The target is an SCP2 domain-containing protein from a Planctomycetota bacterium, and the sequence may represent just one of its domains.

Target sequence: MSEELKEIFDNMKKRYRQGIIEKKTTYYFSLGDDADHKWTVTLSPKTCTVKKGKNENADCVLKTSPNLFKRMVYGKFRPGPIDFVMGKVKSNDPEKLKQLSKAFTLPN

The site is a largely hydrophobic surface of helices and loops, approached here by a three-helix minibinder.

Starting binder: GEEEKYEVTEEEAKEVVEYLRKKGLSEEDMKKRMRKELLEFFEFAGGSAAEAEAVNVFAQIVRYLEREERQ

The two are predicted to dock like this:
Amino acid sequence: MSEELKEIFDNMKKRYRQGIIEKKTTYYFSLGDDADHKWTVTLSPKTCTVKKGKNENADCVLKTSPNLFKRMVYGKFRPGPIDFVMGKVKSNDPEKLKQLSKAFTLPN
Amino acid sequence: GEEEKYEVTEEEAKEVVEYLRKKGLSEEDMKKRMRKELLEFFEFAGGSAAEAEAVNVFAQIVRYLEREERQ
């Protein structure tokens, strides 16, 4: 699992679409309890920076399982209200998550 | 699309209730948490009728919960 996540995050720079994000925004992905599954992504109008590890000062946090995150990245899952109530997906700003998804081309 | 009402299945309602009970929440705290999470979701998911949508989903789950407790 950690290697699959690393591949997803390492490839984010290639998939980044410039000009979608208008100001610097930092996203923290907490994908389960494993410290190896925590990633921070900083987006600006021209750049995408990916760093392993948590960020307590991120603008947007996504908490979900590694498997559910993979399914979202590959377009196989879209969170609904029940998923939030059950704690399967948690975020302080789902609007910023929606903006994030527009800023990357899909894998494959 | 056209306006769609989210429909909660019996299985979904059962899963939510079981999940919240495993957290050790009282029935009142279960309802409070459900209402908070649903409103937050619909507010950020872009609906102009977020409160009405949240109440609709909440009511469906509570209806299941109340039936279960009578058994």

The site centres on target residues P79, G80, P81, I82, F84, V85 and M86, flanked by G87, K90, P94, E95, L97 and K98. All lower-numbered residues discussed belong to the binder. Structures and effects alike are computed, by comparing modelled interfaces rather than by measurement. Each round alters the template, the best design so far.

## Round 1: Y19V, F44W

Together, Y19V and F44W are predicted to be neutral. In helix 1, valine loses the tyrosine's hydrogen bond to the target's M86 backbone. In helix 2, tryptophan extends beyond P94 to P79, F84, L97 and K98, and hydrogen-bonds to the P94 backbone. These effects may cancel, and the starting design remains the template.

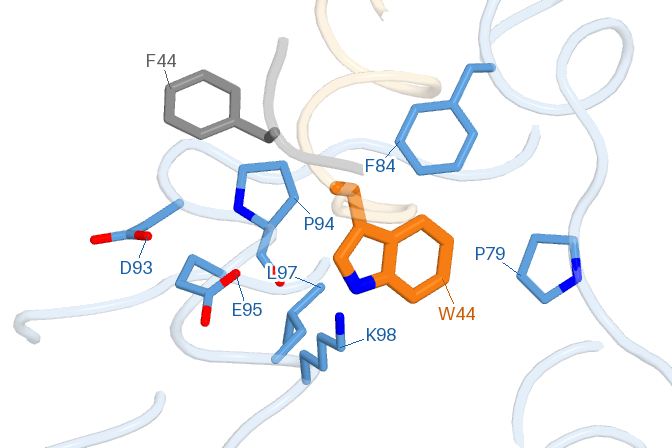
F44W, with the old side chain gray, the new one orange, and target residues including P79, F84, P94 and L97 blue. The close-ups each come from a single predicted structure, whose polar contacts are dashed; the description keeps to bonds found in a majority of the models.

## Round 2: Y19R, E37K, F41Y

Y19R, E37K and F41Y bring a large predicted gain. R19 preserves the hydrogen bond to the M86 backbone. In helix 2, K37 reaches target F84 as well as V85, while Y41 covers G80, P81 and F84 as phenylalanine did. Replacing an acid with lysine may suit a hydrophobic patch bordered by K90, but no single change can be credited. All three enter the template.

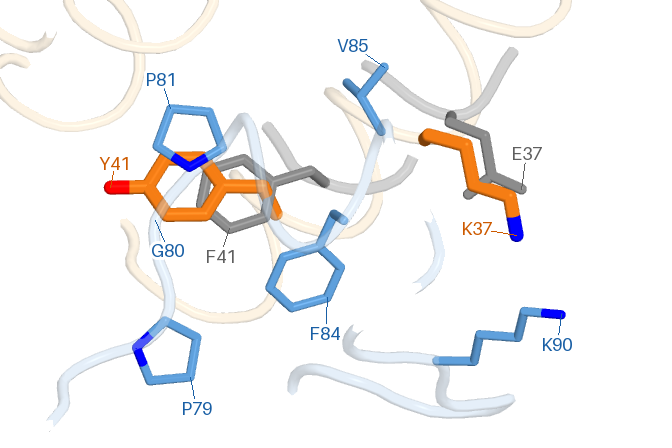
F41Y and E37K beside target G80, P81, F84 and V85.

## Round 3: L38D, A54Q

Predicted affinity is far lower with L38D and A54Q, and no reliable binding pose emerges. L38 normally rests against target P81 and V85, while A54 in helix 3 grazes P81. Burying a carboxylate there is probably costly, although glutamine may also crowd the interface. The template stands.

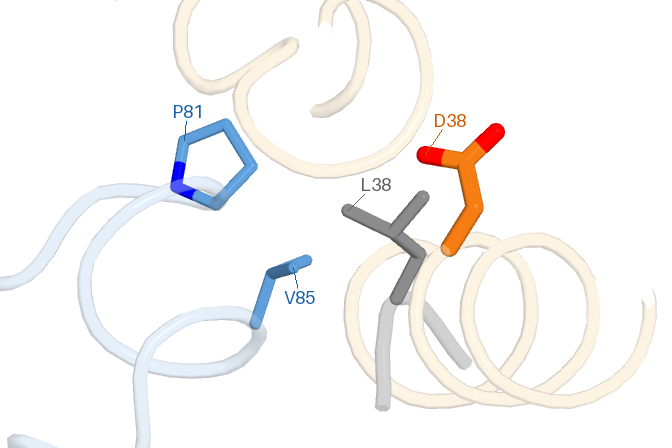
L38D, overlaid on the template's pose, with target P81 and V85.

## Round 4: M34Q, A45L

M34Q with A45L is predicted to be strongly deleterious, leaving the binder's placement uncertain. In the template's helix 2, M34 skims target V85 and the A45 backbone hydrogen-bonds to K98. Leucine may not fit where alanine sits, or glutamine may weaken hydrophobic packing. Neither is kept.

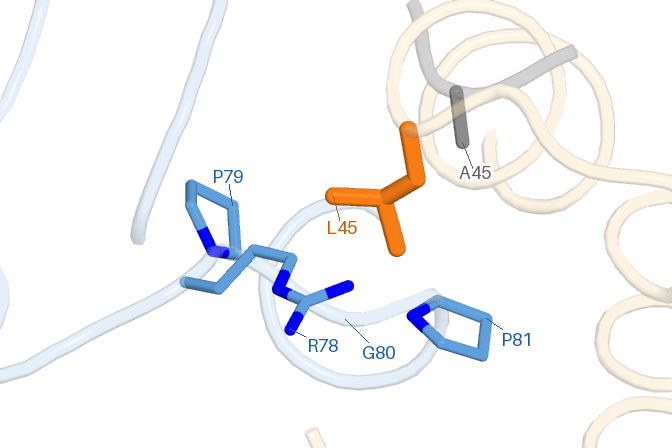
A45L, superimposed on the template's pose, near target P79, G80 and P81.

## Round 5: E40A, V57T

E40A and V57T are predicted to boost binding. In helix 2, alanine keeps the contact with target F84 but releases P94; in helix 3, threonine meets P81 as valine did. The A45 hydrogen bond disappears. Since contacts are only lost, the benefit may come from removing a charge beside the F84 ring. Both changes carry forward.

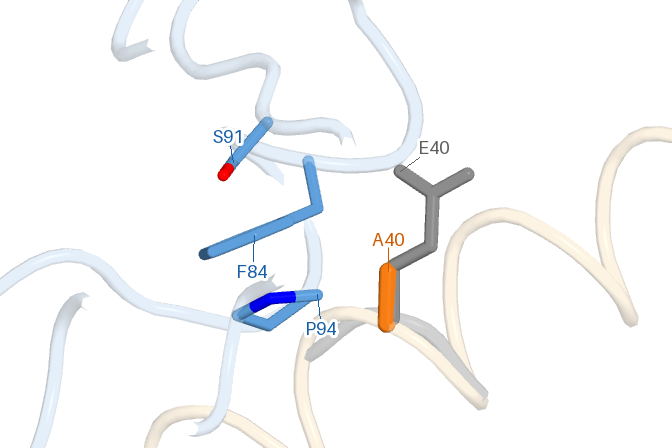
E40A with target F84, S91 and P94.

## Round 6: V8H, E15T, Y41R

The variant carrying V8H, E15T and Y41R is expected to be a much weaker binder and has no dependable pose. In the template, V8 in the opening loop brushes target I82, and E15 in helix 1 lies against M86. Trading the Y41 ring over G80, P81 and F84 for a flexible cation is a plausible cause, though not isolated. The template is unchanged.

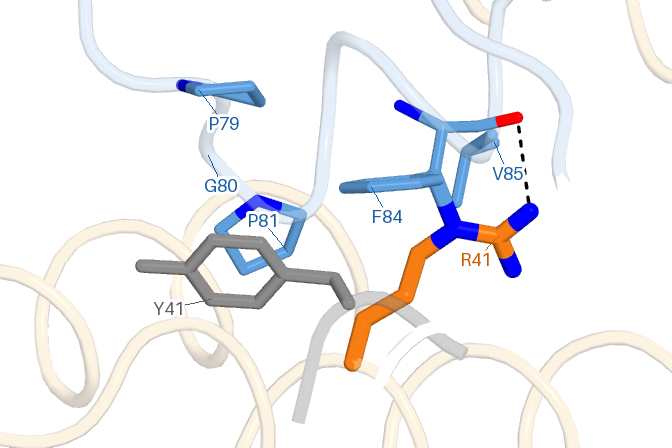
Y41R with target G80, P81, F84 and V85.

## Round 7: K5R, E12R

K5R and E12R leave predicted affinity about level. Loop position 5 makes no lasting target contact with either residue. In helix 1, R12 leans on target I82 as glutamate did, suggesting that the aliphatic stem matters more than the terminal charge. Neither change is adopted.

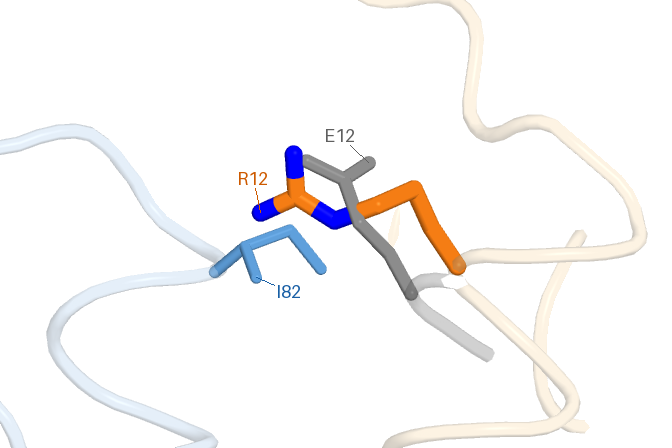
E12R next to target I82.

## Round 8: E15I, A45L

A large predicted loss follows E15I and A45L, with no trustworthy pose. The template's E15 touches target M86, and A45 only grazes K98. The recurrence of A45L from round 4 suggests that this position lacks room for leucine, although β-branched isoleucine could also disturb helix 1. Both are discarded.

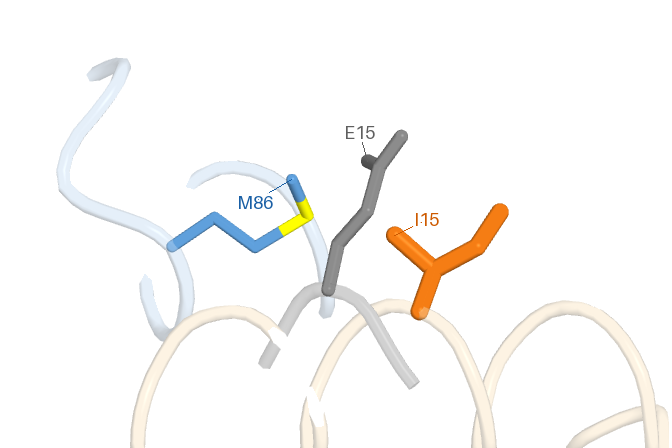
E15I next to target M86.

## Round 9: R19F, K37N

The pair R19F and K37N is predicted to be neutral. F19 replaces the hydrogen bond to target M86 with nonpolar packing, and N37 contacts F84 in addition to V85. Neither positive charge appears essential, which hints that round 2 owed more to Y41 or to removing E37. The template keeps R19 and K37.

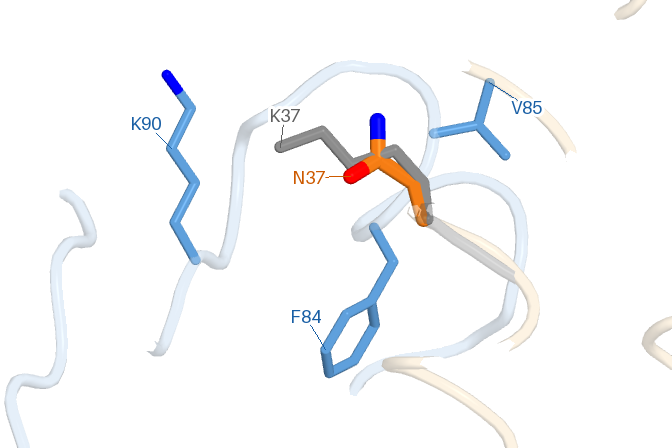
K37N with target F84, V85 and K90.

## Round 10: E12L, E43W

E12L and E43W are predicted to diminish binding. L12 maintains the contact with target I82, while W43 in helix 2 spreads from P94 onto E95. The contacts do not explain the decline, but they show that a broader footprint need not help. The template is retained.

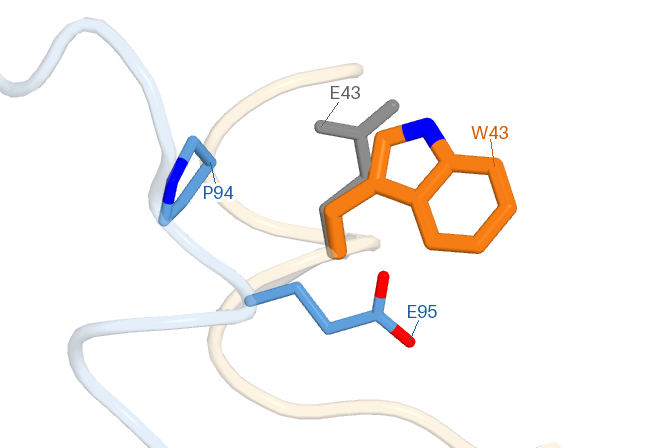
E43W against target P94 and E95.

## Round 11: K37I, E43N

With K37I and E43N, predicted affinity is much lower. I37 touches target F84 and V85, but A40 loses F84, and the shorter N43 only skirts P94, E95 and K98. Helix 2 may sit less snugly, although the contacts hardly account for so large an effect. Neither change survives.

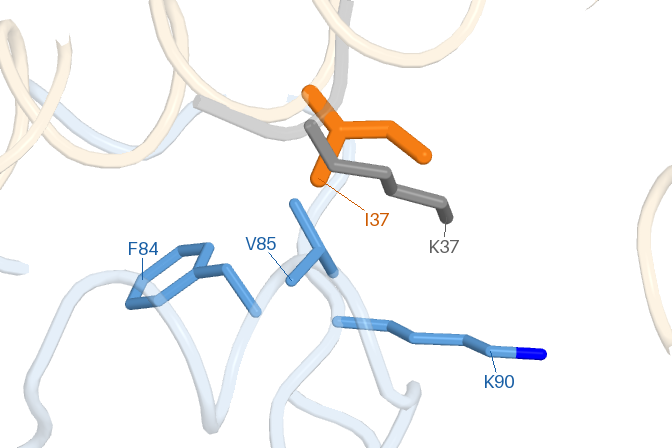
K37I with target F84, V85 and K90.

## Round 12: F44W, I61F

Combining F44W with I61F gives a predicted loss. W44 adds target P94 to the phenylalanine's contacts with P79, F84 and L97. In helix 3, F61 gives up the isoleucine's faint contact with I82 and V85. Because W44 also appeared in the neutral round 1, F61 may be responsible, though the template then differed. Both are set aside.

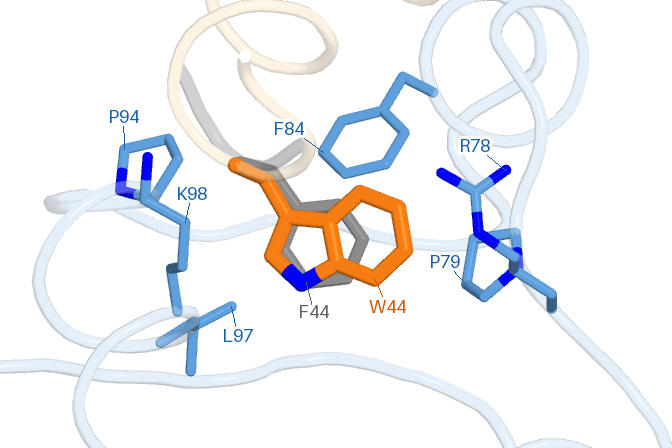
F44W among target P79, F84, P94 and L97.

## Round 13: E12K, T57V

E12K and T57V make no appreciable difference to predicted binding. K12 still meets target I82, and V57 still meets P81. The apparent tolerance of valine points to E40A as the likelier source of the gain in round 5. The template stays as it is.

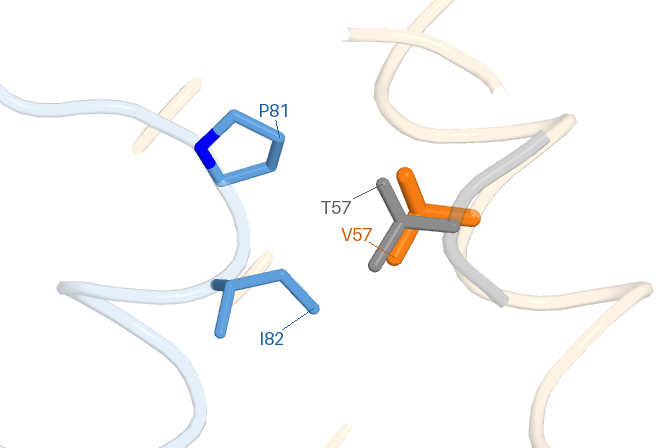
T57V near target P81 and I82.

## Round 14: E15A, E53K

E15A together with E53K is predicted to be beneficial. A15 retains contact with target M86, K53 in helix 3 remains at the fringe of P81, and V8 now settles against I82. Small, helix-favouring alanine may let helix 1 fit more closely, or removing acids may suit this lysine-rich target. Both changes join the template.

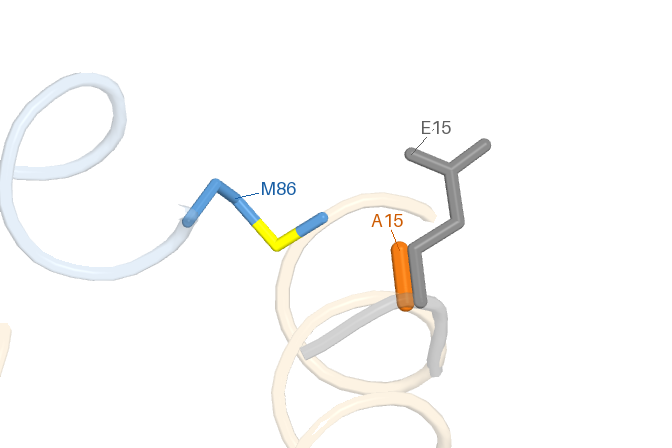
E15A next to target M86.

## Round 15: K36R, E43L

Predicted affinity is essentially unchanged by K36R and E43L. Position 36 in helix 2 stays clear of the target, while L43 keeps P94 and adds E95. Extra hydrophobic surface at this edge again seems to offer little, and the template is kept.

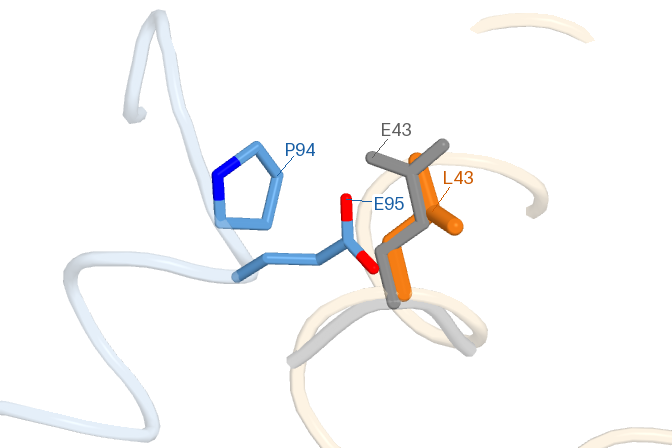
E43L against target P94 and E95.

## Round 16: L38K, F44N, K53E

L38K, F44N and K53E are predicted to diminish binding sharply, and the model finds no convincing pose. Lysine puts a charge where L38 meets target P81 and V85, and asparagine removes the ring lying against P79, F84 and L97. These losses probably outweigh the reversal at peripheral position 53. None is retained.

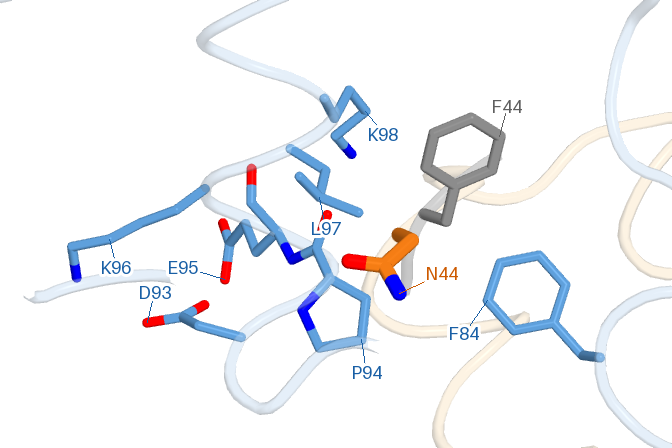
F44N, placed on the template's pose, near target F84, P94, L97 and K98.

## The resulting design

The best design is that of round 14, carrying E15A, Y19R, E37K, E40A, F41Y, E53K and V57T. It is expected to be a far stronger binder than the starting design, and its interface is predicted with confidence.

Final binder: GEEEKYEVTEEEAKAVVERLRKKGLSEEDMKKRMRKKLLAYFEFAGGSAAEAKAVNTFAQIVRYLEREERQ

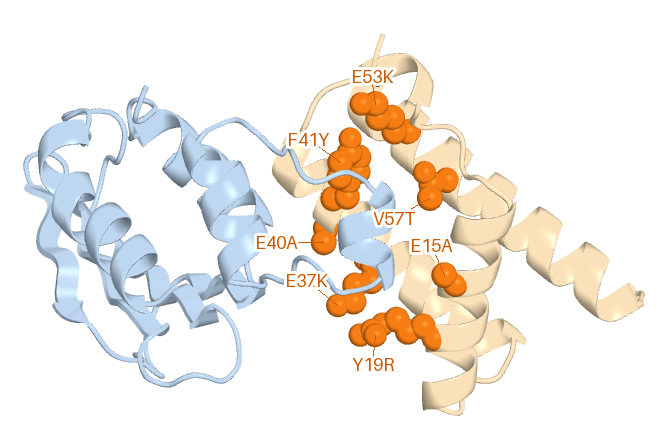
The final complex, with the target pale blue, the binder pale orange, and side chains that differ from the start as orange spheres.

## What the target wants

The predictions favor a hydrophobic centre on binder helix 2: leucine at 38 against target P81 and V85, tyrosine at 41 over G80, P81 and F84, and phenylalanine at 44 against P79, F84 and L97. Around it they favor alanine at 15, 40 and 45, and a non-acidic polar residue at 37. Binder V8, V16 and T57 complete the cover of I82, V85, M86 and P81. Position 19 can meet M86 by hydrogen bonding or packing, although arginine sits near the like charge of K90. Position 12 accepts either charge, and 43 accepts glutamate or leucine.

Since changes were always combined, each preference is an inference. The predictions argue against charges at 38 or 41, a small polar residue at 44, bulk at 45, and enlarging peripheral side chains merely to touch more of the target.